# Reading the side chains of a minibinder against a response regulator

How does a small protein grip a surface that is both oily and charged? The target here, a two-component system response regulator, presents a largely helical site where leucines lie among glutamates, aspartates and an arginine. A binder has to cover the nonpolar groups while leaving the charged ones with water or a suitable partner.

Target sequence: MILAEDSTLLREGLVRLLIEEGHEVVASVGDGDALLSTTAAYRPDVIVTDVRMPPTHTDEGLRAALEIRKRWPEIGVLVLSQYVEKRYATELITGDSERVGYLLKDRVAQVGEFLDALERVAAGGAAFDPEVVRRLLARTTHTDPLAKLTVREREVLEKMAQGHTNPGIAESLFISLSAVEKHVNALFDKLELASTAGYSRRVLAILRYLGS

Starting binder sequence: SPDDRRLRWVLLHEAFPTEAEAQAYADAALARYADYEVIYVKTLIDRGLYVIVFLFRRPRRPGQ

Here is the predicted structure of the unmutated complex.
Amino acid sequence: MILAEDSTLLREGLVRLLIEEGHEVVASVGDGDALLSTTAAYRPDVIVTDVRMPPTHTDEGLRAALEIRKRWPEIGVLVLSQYVEKRYATELITGDSERVGYLLKDRVAQVGEFLDALERVAAGGAAFDPEVVRRLLARTTHTDPLAKLTVREREVLEKMAQGHTNPGIAESLFISLSAVEKHVNALFDKLELASTAGYSRRVLAILRYLGS
Amino acid sequence: SPDDRRLRWVLLHEAFPTEAEAQAYADAALARYADYEVIYVKTLIDRGLYVIVFLFRRPRRPGQ
């Protein structure tokens, strides 16, 4: 298999995990061009890539994955996305849905789910995150205000709505305060909560959750 | 006994603005997973942040 992950330390940790679970990692790379060239050289049975890769962090990994599926349809492709993007899932399953998967990147911390998805795709099956499947089945109801949030961002928002502070959320989810603050800022941006004088973005986010 | 693969591994990946915060996180992780095997641990500075990865494996019970 080949792993494409631009976070150097996460890439190394994932390679170690995959080896310990009996996978042969023939290469690990940090960008979409390297993913394409390395796949052409090694012809692995499966690749794993983020959607967003250097240099622009927009969709370089997805574009590489789509090209790999076109050139070498026998190679399994598992794509990781930071948040649910219905359009990415749709692009991946256009035509044949075999040997393809799409997971939220937060599922990588759910090691068993990640390994199960990888092995299913490598065996010729499909693996889609349950949240992604839910969005694909939600026909015209694109009005869910929380649809853009990742699993982790929803967990953070849920803890906020229960009245936890950022330190309390960090403790409860066993993540850093910095990671909680990153998730809080991301969910504020995704919910389009303006920093408006006289209003707390935190209170507005909680109200959005409770009204959903 | 069947081991749930989801319970066998703990993968932690975090970034901190200071070394002190990263060290506190590392100390807490080692304490929380004291009964786990440390398979991989590494830290580095990336774009001004102290990045840490832990990979822990739950030990098998003797005689299983």
């Amino acid at each position: 298999m080949i792993l494409a992950e631009d976070s150097t330390l996460l890439r190394e940790g994932l390679v170690r995990l995959l080896i310990e679970e009996g996978h042969e990692v023939v290469a690990s790379v940090g960008d979409g061009d390297a993913l394409l060239s390395t796949t052409a050289a090694y012809r692995p049975d499966v690749i794993v890539t983020d959607v967003r890769m250097p240099p622009t962090h927009t969709d370089e990994g997805l574009r590489a994955a789509l090209e790999i599926r076109k050139r070498w349809p026998e190679i399994g492709v598992l794509v990781l996305s930071q948040y649910v993007e219905k359009r990415y899932a749709t692009e991946l399953i256009t035509g044949d849905s075999e040997r393809v998967g799409y997971l939220l990147k937060d599922r990588v911390a759910q090691v068993g789910e990640f390994l199960d998805a990888l092995e299913r795709v490598a065996a010729g099956g499909a693996a889609f995150d349950p949240e992604v499947v839910r969005r694909l089945l939600a026909r015209t109801t694109h009005t869910d205000p929380l649809a853009k949030l990742t699993v982790r961002e929803r967990e953070v928002l849920e803890k906020m709505a229960q009245g936890h502070t950022n330190p309390g959320i960090a403790e409860s989810l066993f993540i850093s305060l910095s990671a909680v603050e990153k998730h809080v800022n991301a969910l504020f941006d995704k919910l389009e909560l303006a920093s408006t004088a006289g209003y707390s973005r935190r209170v507005l986010a909680i109200l959005r959750y409770l009204g959903s | 006994s069947p081991d749930d693969r989801r319970l066998r591994w703990v993968l932690l990946h975090e970034a901190f603005p200071t070394e002190a915060e990263a060290q506190a996180y590392a100390d807490a992780a080692l304490a929380r997973y004291a009964d786990y095997e440390v398979i991989y641990v590494k830290t580095l500075i990336d774009r001004g942040l102290y990045v840490i990865v832990f990979l822990f494996r739950r030990p098998r019970r003797p005689g299983q």

The binder has 64 residues and meets the target with three strands and a helix. All structures and outcomes here are computed predictions, with no binding measured. Each mutant is made from, and compared with, the best design so far, called the reference.

## 1. Y40→L and K42→E

On the binder's second strand, Y40 hydrogen-bonds to target E12 and lies against G13, while binder K42 touches target L9 and forms a salt bridge with E12. What follows if they become leucine and glutamate?

Result: The pair is predicted to be deleterious, and the starting design remains the reference. No reliable binding arrangement emerges, so there are no new contacts to inspect, and neither replacement can be blamed alone.

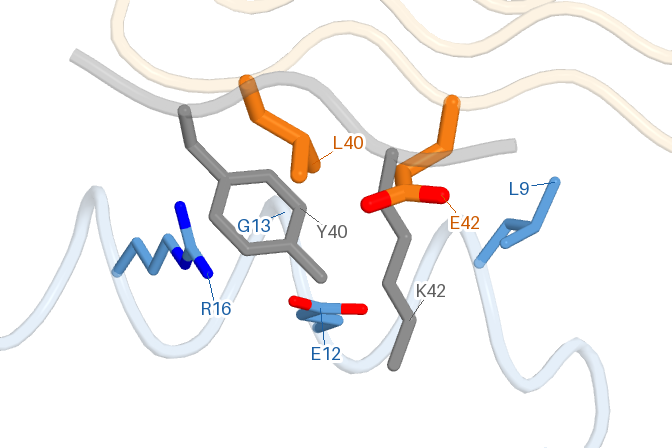
Y40→L and K42→E near target L9, E12, G13 and R16, with old side chains gray, new ones orange and target residues blue. Only one of the repeated predictions is pictured each time, with dashes for its possible hydrogen bonds; the text goes by what most predictions agree on, which may be fewer bonds.

## 2. V51→N

Binder V51, on the third strand, rests against target L9. How does a polar asparagine fare in place of this nonpolar residue?

Result: The predicted effect is positive, and this mutant becomes the reference. N51 only grazes target L9, but binder L11 gains a contact with target G13. The benefit may come from a small shift in how the sheet sits, since the local contact does not explain it.

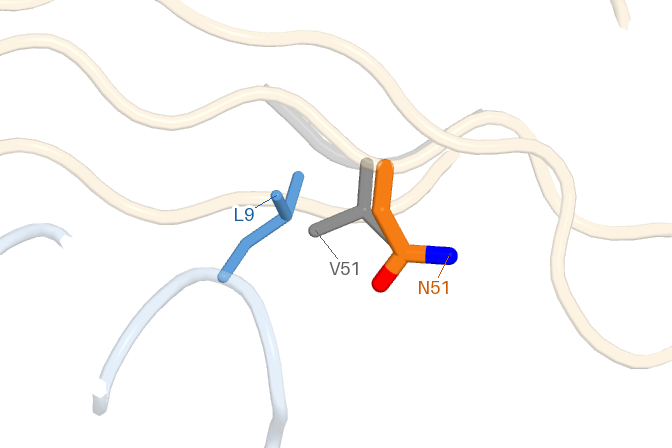
V51→N beside target L9.

## 3. I39→K and L55→F

Binder I39, on the second strand, lies against target R16 and E20, and its backbone hydrogen-bonds to R16. Binder L55, on the third, touches target R16 and L17. What do a lysine at 39 and a phenylalanine at 55 do together?

Result: They are expected to reduce affinity, and neither is kept. K39 forms a salt bridge with target E20, F55 reaches target G13, L14 and L17, and binder Y40 gains a hydrogen bond to the backbone of target L9. However, binder L11 loses target G13 and L14, and binder R5 loses its salt bridge with target E21. The new contacts seem to cost more valuable ones.

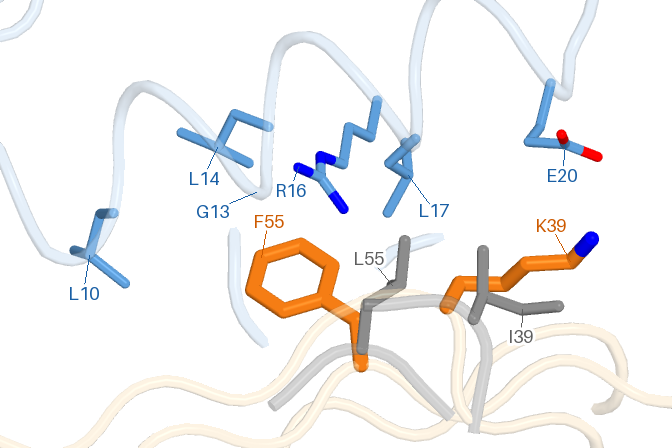
I39→K and L55→F among target G13, L14, R16, L17 and E20.

## 4. I52→F

Binder I52, on the third strand, makes only glancing contact with target L9. Does a larger, aromatic side chain change the picture?

Result: This is a predicted loss, so I52 stays. F52 makes no more of target L9 than isoleucine does, and binder L11 loses target G13. The ring may disturb the seating of the sheet while adding nothing to the interface.

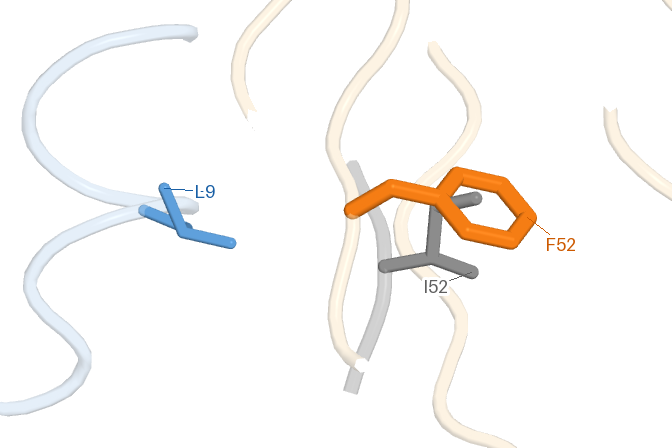
I52→F near target L9.

## 5. L44→F

In the reference, L44 on the binder's second strand sits against target T8 and L9. What happens with phenylalanine, which is also nonpolar but broader?

Result: The mutant is expected to be a far weaker binder and is dropped. It cannot be placed on the target with confidence. A plausible reading is that the space beside T8 and L9 suits leucine but cannot take a rigid ring.

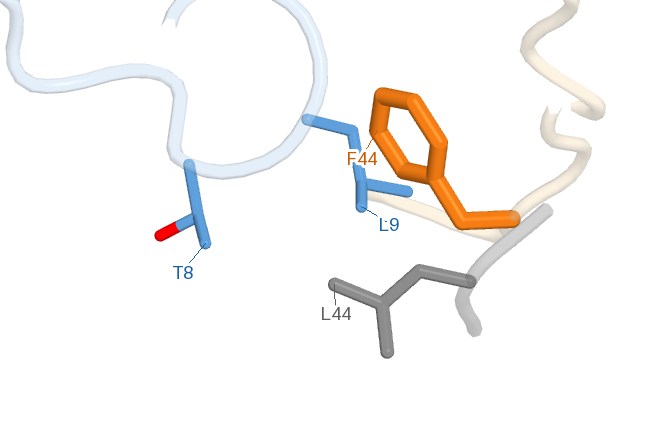
L44→F beside target T8 and L9.

## 6. I39→T

Binder I39 contacts target R16 and E20 and makes a backbone hydrogen bond to R16. How does threonine, similarly branched but smaller and polar, compare?

Result: The predicted effect is negative, and the reference is unchanged. T39 merely brushes target R16, without the hydrogen bond or the E20 contact. Binder L55 also loses target R16, and binder L11 trades target G13 for L10. A new salt bridge from binder R60 to target E20 apparently cannot replace isoleucine's cover of the carbon-rich stems of R16 and E20.

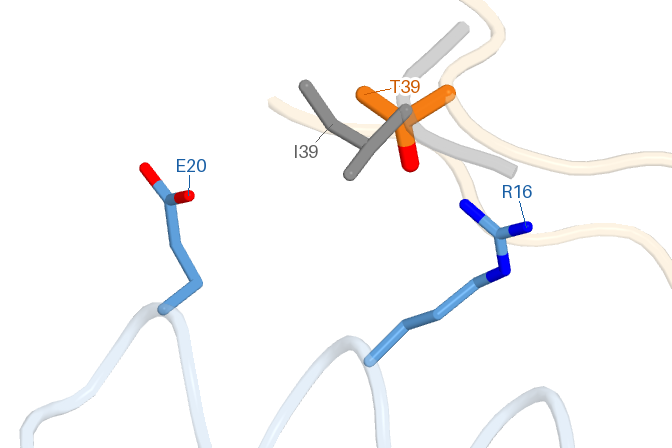
I39→T with target R16 and E20.

## 7. I39→L

Leucine matches isoleucine in size and oiliness but branches one carbon farther from the backbone. What does it do at binder position 39, where isoleucine meets target R16 and E20?

Result: The replacement is predicted to be deleterious, and I39 is retained. L39 keeps the backbone hydrogen bond and the E20 contact but no longer nestles against R16, and binder R5 loses target G112. Together with the threonine mutant, this suggests that both shape and nonpolar bulk matter here.

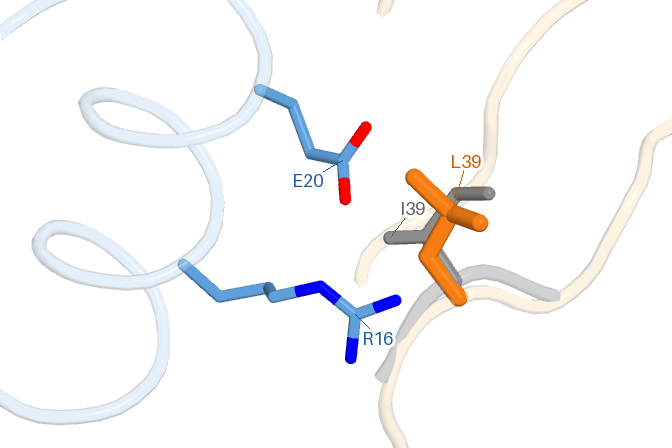
I39→L with target R16 and E20.

## 8. L55→D

Binder L55 lies against both the positively charged R16 and the nonpolar L17 of the target. How does a negatively charged aspartate do between them?

Result: A large loss of affinity is predicted, so L55 stays. The mutant has no dependable modelled complex. Aspartate probably removes nonpolar cover from L17 and brings a charge that is costly to bury, even near an arginine.

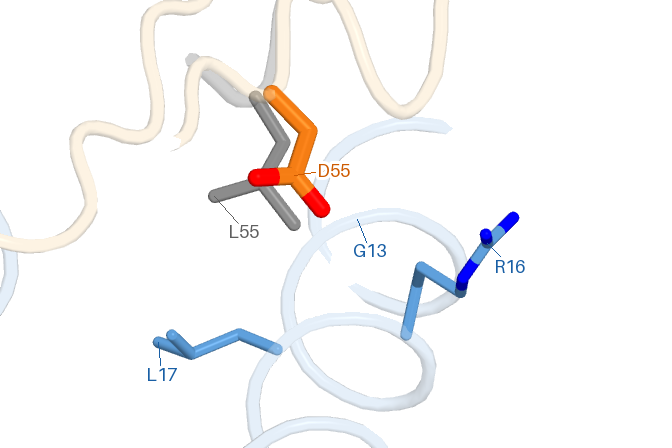
L55→D, laid onto the reference pose, with target G13, R16 and L17.

## 9. T43→A

Binder T43, on the second strand, has only marginal contact with target L9. What comes of trimming it to alanine?

Result: The replacement is predicted to be neutral and is not carried forward. A43 has the same faint contact with L9. Side chains alternate between the faces of a strand, so with binder positions 42 and 44 facing the target, 43 probably points away.

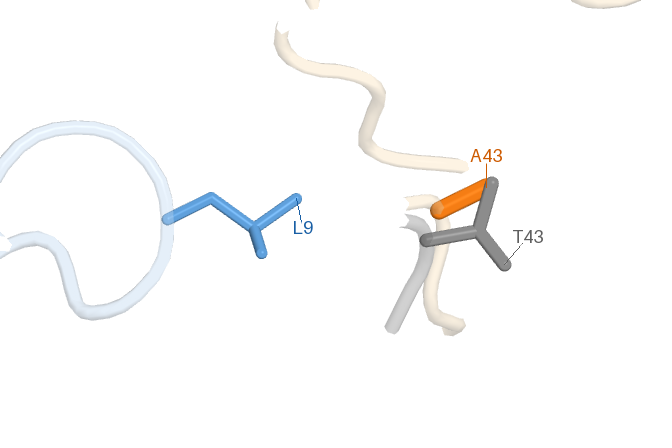
T43→A near target L9.

## 10. T43→R

Suppose the same binder threonine, at the fringe of target L9, becomes a long, charged arginine. What would you expect?

Result: Predicted affinity is essentially unchanged, and the reference keeps T43. R43 still only skims L9, while binder R5 loses target G112 at no evident cost. Tolerance of both alanine and arginine suggests that this side chain contributes little to the interface.

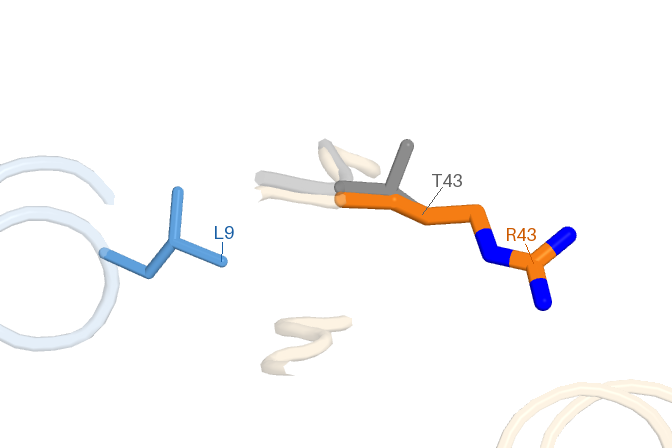
T43→R near target L9.

## 11. L11→I

Binder L11, on the first strand, fits against target G13 and L14. What is the effect of moving its branch point closer to the backbone?

Result: The predicted effect is strongly negative, and L11 is kept. I11 still touches G13 and L14, but binder I39 loses its backbone hydrogen bond to target R16 and its contact with E20. Glycine allows a very close approach to a helix, so a changed shape over G13 may shift the neighbouring strand.

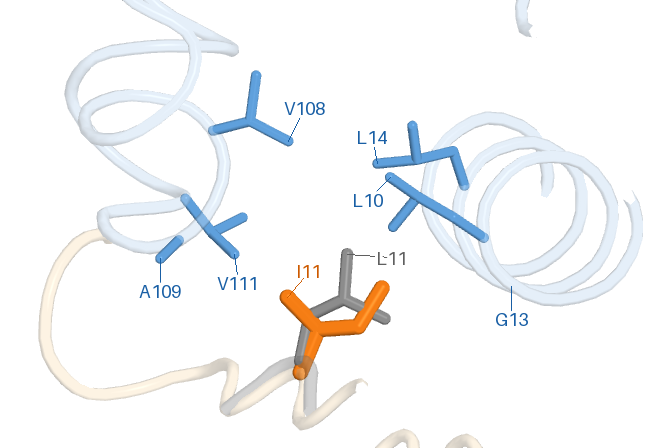
L11→I among target L10, G13, L14 and V111.

## 12. L55→F

Binder L55, which touches target R16 and L17, now becomes phenylalanine with I39 left in place. How does the ring behave on its own?

Result: It is expected to reduce affinity sharply and is discarded. No trustworthy placement on the target is found. Since aspartate also fares badly, this position seems to need leucine's size as well as its nonpolar character. The contacts do not establish why the ring does less harm alongside I39→K.

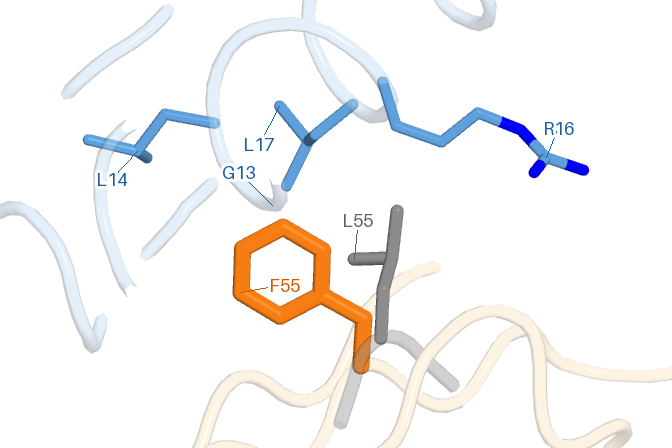
L55→F with target G13, L14, R16 and L17.

## 13. Y40→L and K42→D

In the reference, binder Y40 hydrogen-bonds to target E12 and touches G13 and R16. Binder K42 touches target L9 and pairs with the charge of E12. What do leucine at 40 and aspartate at 42 bring?

Result: The pair is predicted to be beneficial, and both replacements join N51 in the reference. L40 rests on target E12, and D42 touches L9 and E12. The hydrogen bond and salt bridge are gone, two negative charges now sit close together, and binder R5 loses target G112, so the contacts do not explain the gain.

Neither replacement can take the credit alone. The first mutant also has L40 and an acid at 42, so the acid's length, the presence of N51, or both may account for the opposite outcomes.

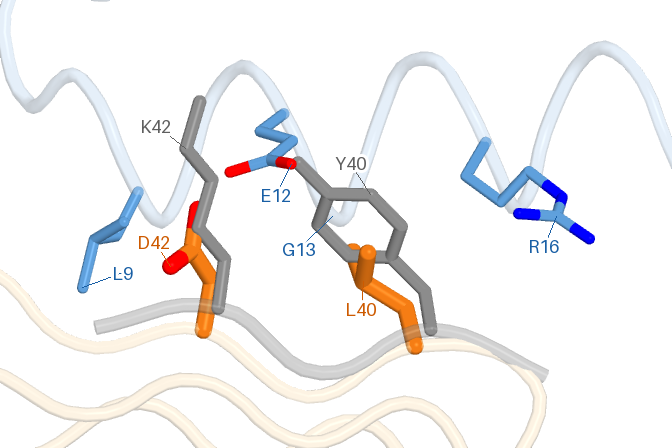
Y40→L and K42→D near target L9, E12, G13 and R16.

## 14. I52→R

Binder I52 scarcely reaches target L9. What happens when arginine takes this place on the third strand?

Result: This mutant is expected to be a much weaker binder, so I52 remains. The prediction gives no convincing complex. With phenylalanine also unfavourable, isoleucine may be supporting the binder's own fold, a role that target contacts would not reveal.

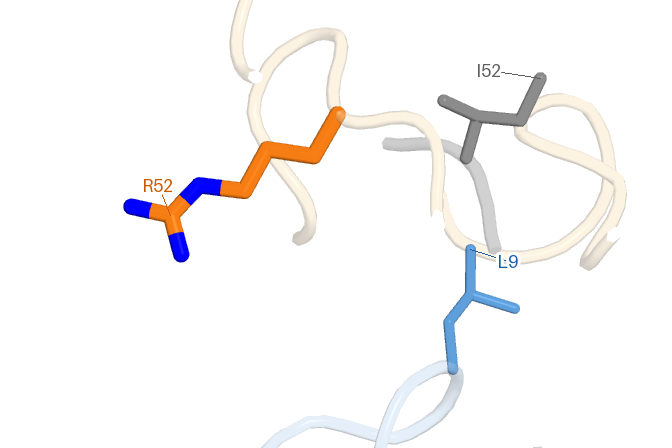
I52→R, laid onto the reference pose, near target L9.

## 15. D46→E

Binder D46, on the second strand, has no consistent contact with the target. Does glutamate, with the same charge and one more carbon, make a difference?

Result: It is expected to enhance affinity and enters the reference. E46 hydrogen-bonds to both the backbone and the side chain of target T8, and binder H13 gains a contact with target L9. The extra length probably lets the carboxylate reach partners that aspartate cannot.

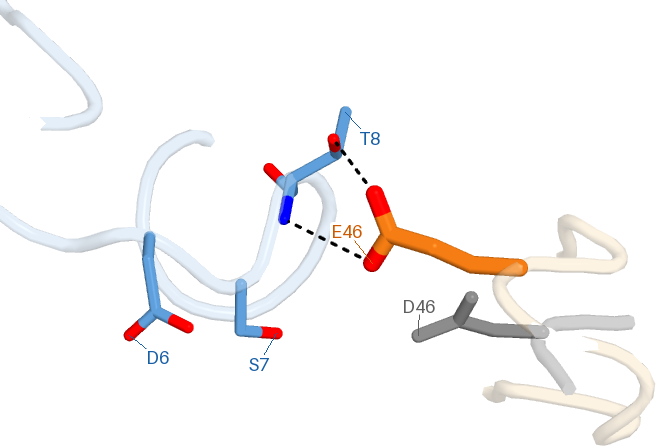
D46→E beside target D6, S7 and T8.

## The resulting design

The best design carries Y40→L, K42→D, D46→E and V51→N. It is predicted to be a far stronger binder than the start, and its interface is modelled with confidence.

Final binder sequence: SPDDRRLRWVLLHEAFPTEAEAQAYADAALARYADYEVILVDTLIERGLYNIVFLFRRPRRPGQ

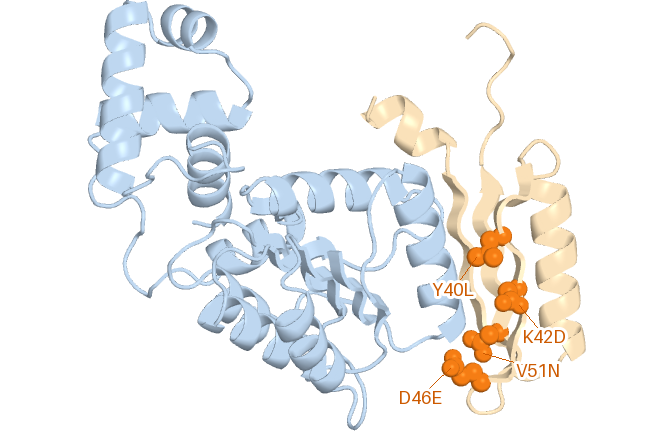
The whole final complex, with the target pale blue, the binder pale orange and the side chains that differ from the start as orange spheres.

## What this target asks of a binder

The predictions favour precisely shaped aliphatic side chains along the target helix: binder L11 over target G13 and L14, I39 against R16 and E20, L44 against T8 and L9, and L55 against R16 and L17. Binder W9 and V53, neither of them varied, extend this cover, with W9 on target L17 and V111 and V53 on target L9.

Polar groups surround that centre. A glutamate at binder position 46 is favoured, reaching target T8. In the final model, binder H13 hydrogen-bonds to target S7, and binder R5, R6, R47 and R57 pair with target acids, although no mutant tests these positions. Asparagine at binder position 51 and the combination of L40 and D42 are also favoured, for less clear reasons, while position 43 accepts both a small and a large side chain.

The predictions argue against phenylalanine at binder position 44 or 55, aspartate at 55, threonine at 39, and phenylalanine or arginine at 52. They also warn against treating leucine and isoleucine as interchangeable at 11 and 39, where this target appears to tell the two shapes apart.